The most distinctive thing about this site is a tryptophan standing on a helix, with acidic residues on one side of it and a lysine-bearing loop on the other. The target is the ribonuclease VapC9 from an archaeon, and the binder is a nanobody, a single antibody domain that reaches its target mainly through three loops, CDR1 to CDR3. Nobody has tested any of this at the bench: the structures are computed, and so is every effect on binding.

Target, VapC9: MKVLLDTNILMAPEQLGLDVFSELERLGYLEWLVPQPVIEELSWLSEHSKKGRDRRAARVGLGLAARCARIPGYGEADDILETLAVDLGAAVLTSDRELKKRLSRRGITVIYPRQSRYLEIAMQKEY
Starting nanobody: QVQLQESGGGLVQAGGSLRLSCAASGSVGPIFSMGWYRQAPGKQRELVAHSNYRGTTYYADSVKGRFTISRDNAKNTVYLQMNSLKPEDTAVYYCNAKMLSDDGPTKKYWGQGTQVTVSS

Predicted structure:
Amino acid sequence: MKVLLDTNILMAPEQLGLDVFSELERLGYLEWLVPQPVIEELSWLSEHSKKGRDRRAARVGLGLAARCARIPGYGEADDILETLAVDLGAAVLTSDRELKKRLSRRGITVIYPRQSRYLEIAMQKEY
Amino acid sequence: QVQLQESGGGLVQAGGSLRLSCAASGSVGPIFSMGWYRQAPGKQRELVAHSNYRGTTYYADSVKGRFTISRDNAKNTVYLQMNSLKPEDTAVYYCNAKMLSDDGPTKKYWGQGTQVTVSS
Repeated sequence: MKVLLDTNILMAPEQLGLDVFSELERLGYLEWLVPQPVIEELSWLSEHSKKGRDRRAARVGLGLAARCARIPGYGEADDILETLAVDLGAAVLTSDRELKKRLSRRGITVIYPRQSRYLEIAMQKEY
Repeated sequence: QVQLQESGGGLVQAGGSLRLSCAASGSVGPIFSMGWYRQAPGKQRELVAHSNYRGTTYYADSVKGRFTISRDNAKNTVYLQMNSLKPEDTAVYYCNAKMLSDDGPTKKYWGQGTQVTVSS
């Protein structure tokens, strides 16, 4: 199964100690995809974040992104994640609550971190 | 606090031109990207044009060759030059910026919008 990763998730292993890829494998997601704008944002944060911890997390995130398939894309990252998820039939892994709601309204499978310890698949809205 | 203010909208005849401006003011931090979106009545908001911190640009297929995004970094301002306007370009145009955030990697800001009306 395919999953798209956002900027915050790729920074999470350094910031939160979450083993994202082991958790994705546990859930059956073995194709890890990163949109180009996410890579650009990580590169920018590695140079511009005010806190050294965040610059390091962005650099670690870039290293993790190198293990993923890079997907071409342009524009605002949330829009690109939504478009690519539909076009590729991919899930989206995000910690952004507003993005999670937006994607769920489109019927896109969302994966999210729970208590900084593991990943969980968001259940689609029910009755 | 950061505010985005659009200007330059109005009524124009088909085939005409307009130039939109969006200025960021307040506690403006380092800017990752700026862009223009539009929303016509009864439609979803769509990306029109986008520029990142390196100057890489994107245009929606419906506006390629007619619209040009540009930035003046000294003024924290983004522009949209709109040429060969069509009635289908009628919408409220919104400015967007993504900037460094103190409590997250980045934060998005939106302007209030400016109306563009293209008459036949």

Numbering runs sequentially along each chain as shown. The tryptophan is target W44. Near it are target E40 and E41, then K50 and K51 in the loop, and further off an acidic patch of E76, D78 and D79. In the starting model, binder P30, F32, Y53, L100 and T106 all rest against W44, while binder K98 and K108 pair with the acids. Each candidate below is compared with the reference, meaning the best design so far.

The first candidate carries two CDR1 substitutions, I31M and F32K. Predicted affinity class for I31M plus F32K: severely compromised. In the reference, F32 lies against target E40, E41 and W44, and I31 just grazes W44. With both changed, the model can't place either side chain reliably, so there are no new contacts to read. A plausible reason is the loss of the aromatic ring beside W44, though the pair can't be split. The reference stays.

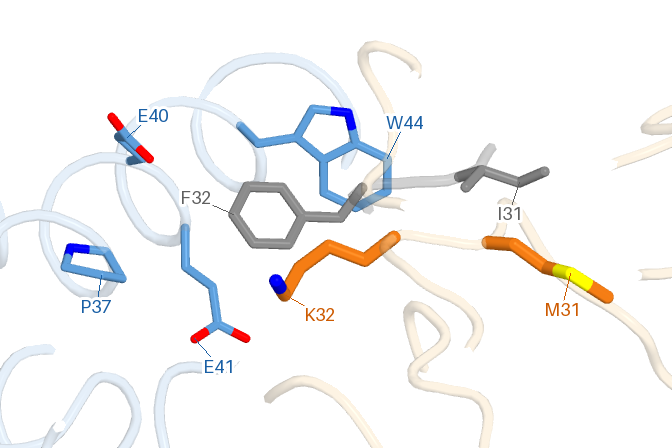
Close-up of F32K and I31M, with target P37, E40, E41 and W44; the old side chains are gray, the new ones orange and the target's residues blue. These views use one predicted model apiece and draw its polar contacts as dashes; the text counts only contacts that most of the models share.

Next come P30R in CDR1 and N52M in CDR2. It is the P30R plus N52M variant whose binding is assessed here, and that binding is predicted to be about on par with the reference's. R30 keeps the W44 contact and adds H48, including a hydrogen bond, while M52 settles against E40. Elsewhere L100 loses K50 and P105 loses N8. Gains and losses may simply offset each other. The reference stays.

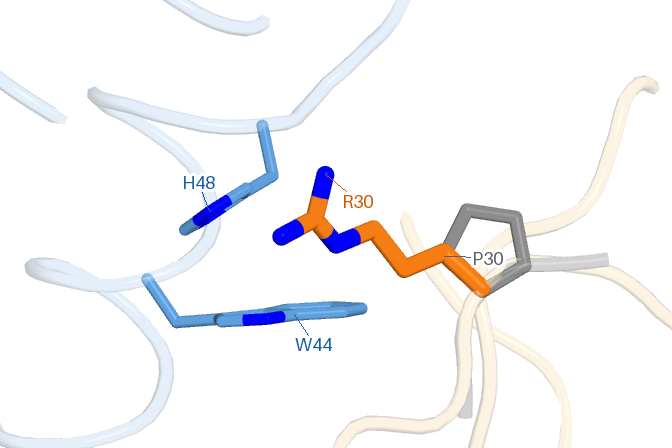
Close-up of P30R, with target W44 and H48.

The third candidate pairs I31N in CDR1 with L100G in CDR3. I31N plus L100G, predicted call: worse. N31 still only grazes W44, as I31 did. The visible change is at 100: the leucine lies against W44, H48, S49 and K50, whereas glycine, with no side chain, is left with a marginal touch on W44. That lost surface probably matters, but the two substitutions aren't separated. The reference stays.

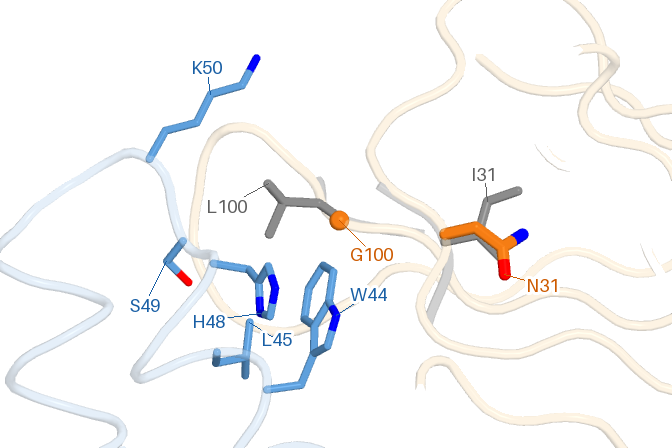
Close-up of L100G and I31N, with target W44, L45, H48, S49 and K50.

D103E comes alone, in CDR3. Predicted affinity class for D103E: essentially unaltered. Neither D103 nor E103 holds a steady contact with the target, and the charge is the same, with a side chain just one carbon longer. Little change is what you'd expect from that. The reference stays.

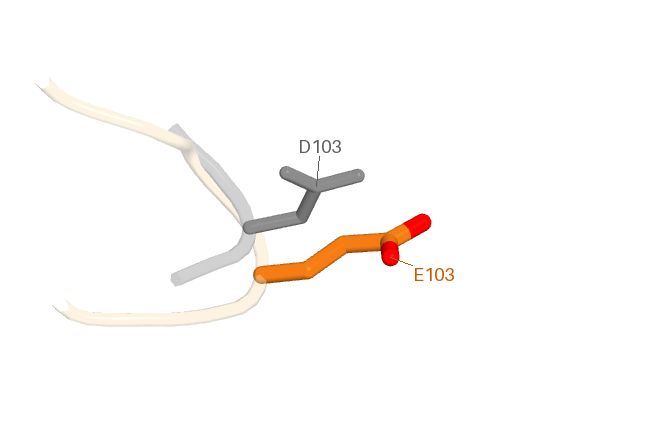
Close-up of D103E, where no target residue is close enough to be drawn.

H50Q is another single substitution, this time in CDR2. It is the H50Q variant whose binding is assessed here, and that binding is predicted to be weaker than the reference's. Both H50 and Q50 rest against target G75, so the listed contact survives. P105 does lose M11, and losing the histidine's aromatic ring may cost something too, but the contacts don't pin down the cause. The reference stays.

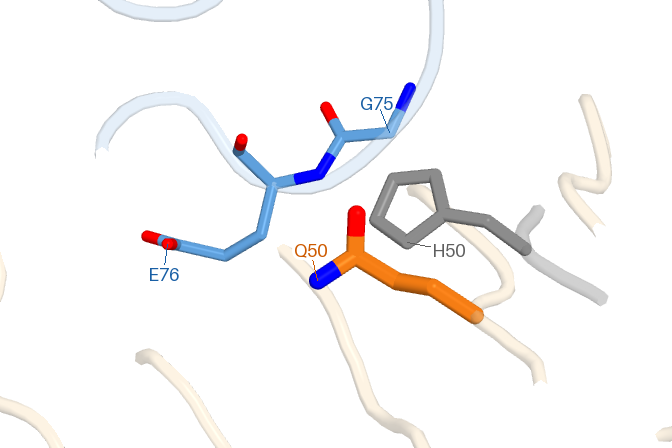
Close-up of H50Q, with target G75 and E76.

Now a triple: Y53R in CDR2, with L100V and P105S in CDR3. Y53R, L100V and P105S, predicted call: much worse. R53 still lies on W44. V100, however, only skims W44 and L45, and S105 keeps a faint touch on N8 where P105 had N8, M11 and L45. The whole pose also shifts, and T106 loses its hydrogen bond to E41. Reduced nonpolar contact is a likely contributor, but no single substitution can be blamed. The reference stays.

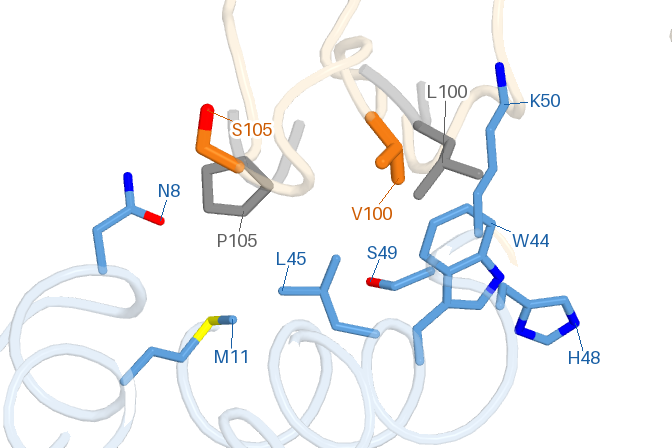
Close-up of L100V and P105S, with target N8, M11, W44, L45, H48, S49 and K50.

Y53F isolates one hydroxyl in CDR2. Predicted affinity class for Y53F: roughly unaltered. F53 keeps its place against W44 and also reaches E40. The aromatic ring is common to both residues, so it is probably what counts here, with the hydroxyl adding little. The reference stays.

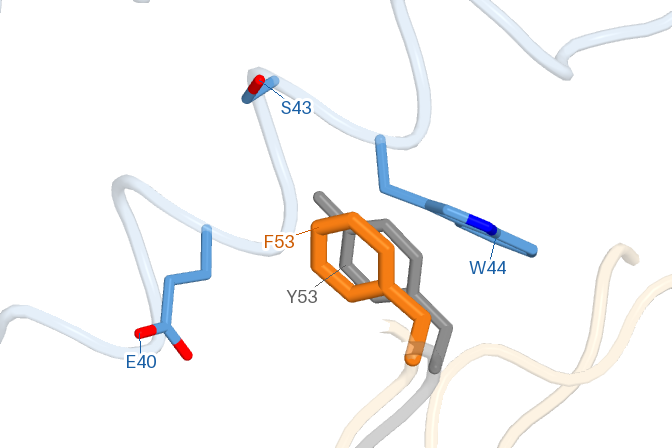
Close-up of Y53F, with target E40, S43 and W44.

L100T is a single substitution in CDR3. It is the L100T variant whose binding is assessed here, and that binding is predicted to be stronger than the reference's. On contacts alone this is surprising: T100 keeps W44 but gives up H48, S49 and K50. Elsewhere, Y58 gains G75, K98 gains E41, and the backbone of D102 now hydrogen-bonds to K51. Those gains may compensate, though the contacts don't prove it. L100T becomes the new reference.

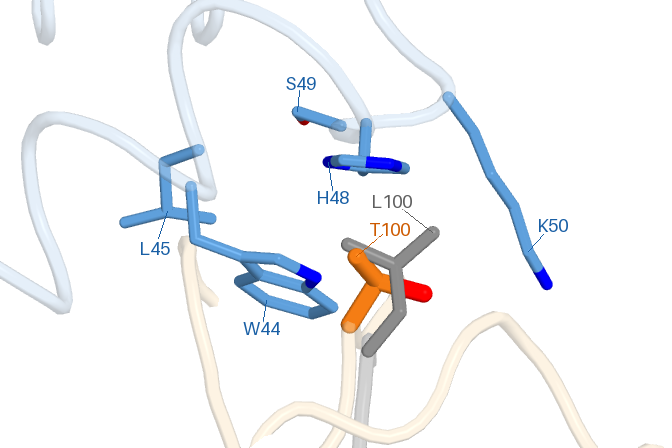
Close-up of L100T, with target W44, L45, H48, S49 and K50.

On top of that come R54K in CDR2 and T106L in CDR3. R54K plus T106L, predicted call: better. Residue 54 has little to say, since R54 only brushed S43 and K54 holds nothing steadily. T106 had a hydrogen bond to E41 and rested on E41 and L45; L106 gives up that bond and covers E41, W44 and L45. Greater nonpolar contact with W44 and L45 is the likelier reason, although the pair was not split. Both substitutions are carried into the new reference.

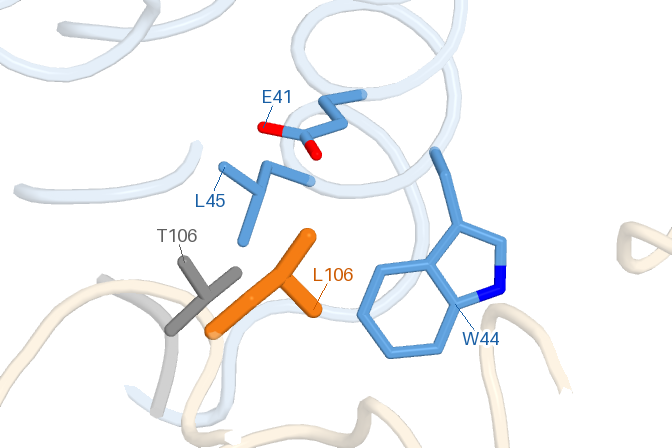
Close-up of T106L, with target E41, W44 and L45.

L106V then probes the same position alone. Predicted affinity class for L106V: compromised. V106 is just as nonpolar but smaller, and it only skims E41 and L45, with W44 gone. T100 picks up K50 and P105 picks up D54, evidently not enough to compensate in the model. The shorter side chain probably falls short of the surface that leucine covers. The reference keeps L106.

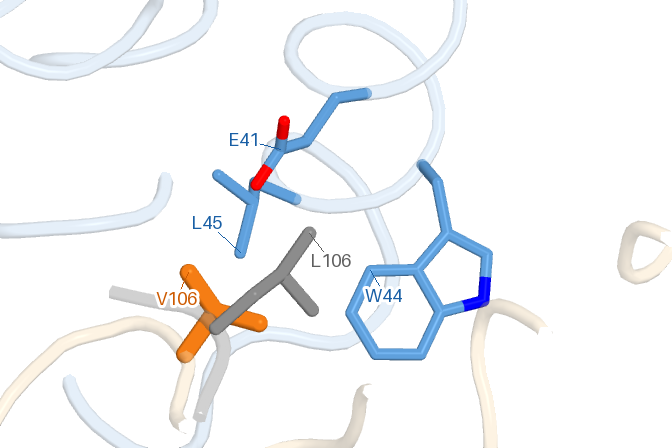
Close-up of L106V, with target E41, W44 and L45.

The next candidate has T56I in CDR2, plus T100P and G104K in CDR3. It is the T56I, T100P and G104K variant whose binding is assessed here, and that binding is predicted to be stronger than the reference's. I56 now rests fully on target Y74, which T56 only grazed. P100 holds W44 just as T100 did, and K104 has no steady contact. The D102 salt bridge with K50 disappears, while P30 gains K50 and P105 gains D54. The added nonpolar contact on Y74 is a reasonable candidate for the gain, but the three aren't separated. All three join the new reference.

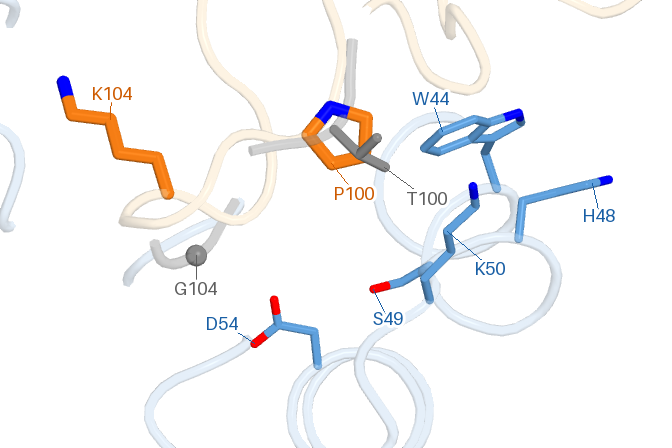
Close-up of T100P and G104K, with target W44, H48, S49, K50 and D54.

Y53H in CDR2 comes with S101E and P105Y in CDR3. Y53H, S101E and P105Y, predicted call: worse. H53 stays on W44. E101 makes no steady contact. Y105 drops L45 but gains N8 and a hydrogen bond to Q15, and D103 gains a salt bridge with K51. On paper that looks like a decent trade, so the contacts don't explain the result. The reference stays.

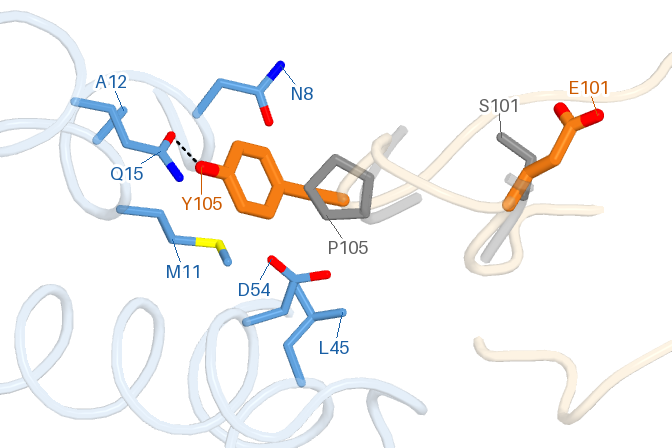
Close-up of P105Y and S101E, with target N8, M11, A12, Q15, L45 and D54.

P30S in CDR1 is paired with L106T in CDR3. Predicted affinity class for P30S plus L106T: compromised. S30 keeps W44 but loses K50. T106 regains the hydrogen bond to E41 and loses W44. Both changes swap a nonpolar side chain for a smaller polar one, which probably weakens the cover over W44, in shares that can't be assigned. The reference stays.

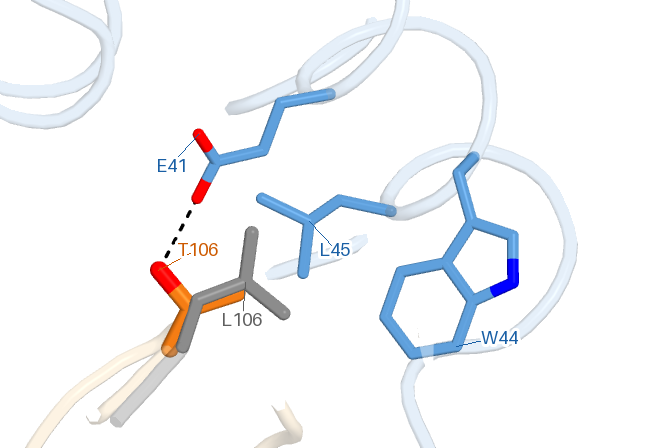
Close-up of L106T, with target E41, W44 and L45.

Then Y53D in CDR2 with P100F and L106Y in CDR3. It is the Y53D, P100F and L106Y variant whose binding is assessed here, and that binding is predicted to be far weaker than the reference's. D53 still touches W44, but F100 leaves it for S49 and K50, and Y106 swaps it for a hydrogen bond to E41. With two of the three side chains off W44, poorer cover of that ring is a fair inference. The reference stays.

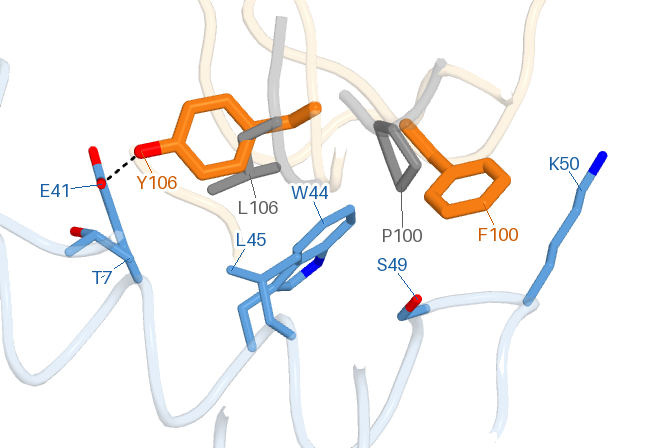
Close-up of L106Y and P100F, with target T7, E41, W44, L45, S49 and K50.

The last candidate combines F32G in CDR1 with N52R and Y53F in CDR2. F32G, N52R and Y53F, predicted call: worse. R52 turns a hydrogen bond with E40 into a salt bridge and adds a hydrogen bond to the backbone of G75. F53 holds W44 and gains E41. G32, though, merely grazes W44 where F32 covered E40, E41 and W44. Losing that ring may outweigh the new charge pairing, but the bundle leaves it open. The reference stays.

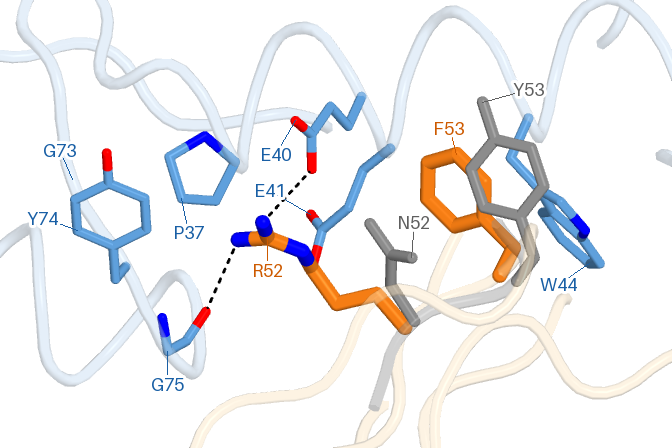
Close-up of Y53F and N52R, with target P37, E40, E41, W44, G73, Y74 and G75.

So the best design overall is the one that took in T56I, T100P and G104K. It differs from the start by R54K, T56I, L100P, G104K and T106L, and is predicted to bind far better than the starting nanobody.

Final nanobody: QVQLQESGGGLVQAGGSLRLSCAASGSVGPIFSMGWYRQAPGKQRELVAHSNYKGITYYADSVKGRFTISRDNAKNTVYLQMNSLKPEDTAVYYCNAKMPSDDKPLKKYWGQGTQVTVSS

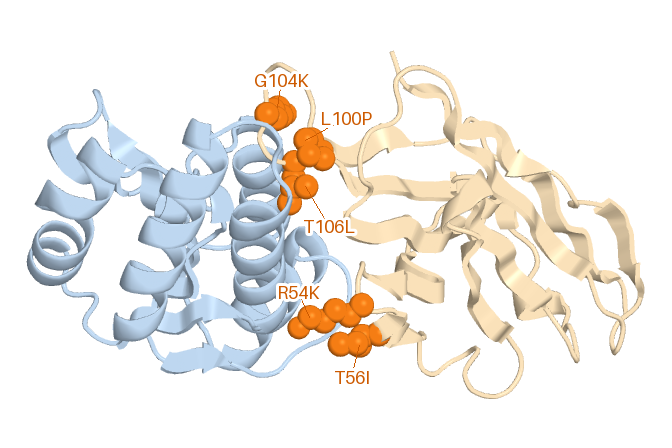
The whole final complex, target in pale blue and binder in pale orange, with the side chains that differ from the start as orange spheres.

What does this target want from a binder? Above all, the predictions favor good cover of W44. At binder 106, leucine is favored: valine alone is predicted worse, and threonine and tyrosine sit in weaker bundles. At 100, a compact residue that stays on W44 is favored. Threonine beats leucine on its own, and proline arrives in a better bundle, while glycine, valine and phenylalanine appear only in poorer ones. At 32, keep the phenylalanine, since lysine and glycine both come with losses, though never alone. At 53, an aromatic ring is the safe choice: tyrosine and phenylalanine look interchangeable, while arginine, histidine and aspartate occur only in weaker combinations.

Around that center, H50 is worth keeping against G75, because glutamine alone is predicted worse. Isoleucine at 56 is a reasonable partner for Y74, and proline at 105 looks preferable to serine or tyrosine, both with the doubt that bundles bring. K98 and K108 suit the acids E41, E76 and D78, but neither was ever substituted, so that rests on charge alone. Position 103 tolerates aspartate or glutamate.

What to avoid is trading cover of W44 for an extra polar contact. Several candidates gain hydrogen bonds or salt bridges and are still predicted to bind less well.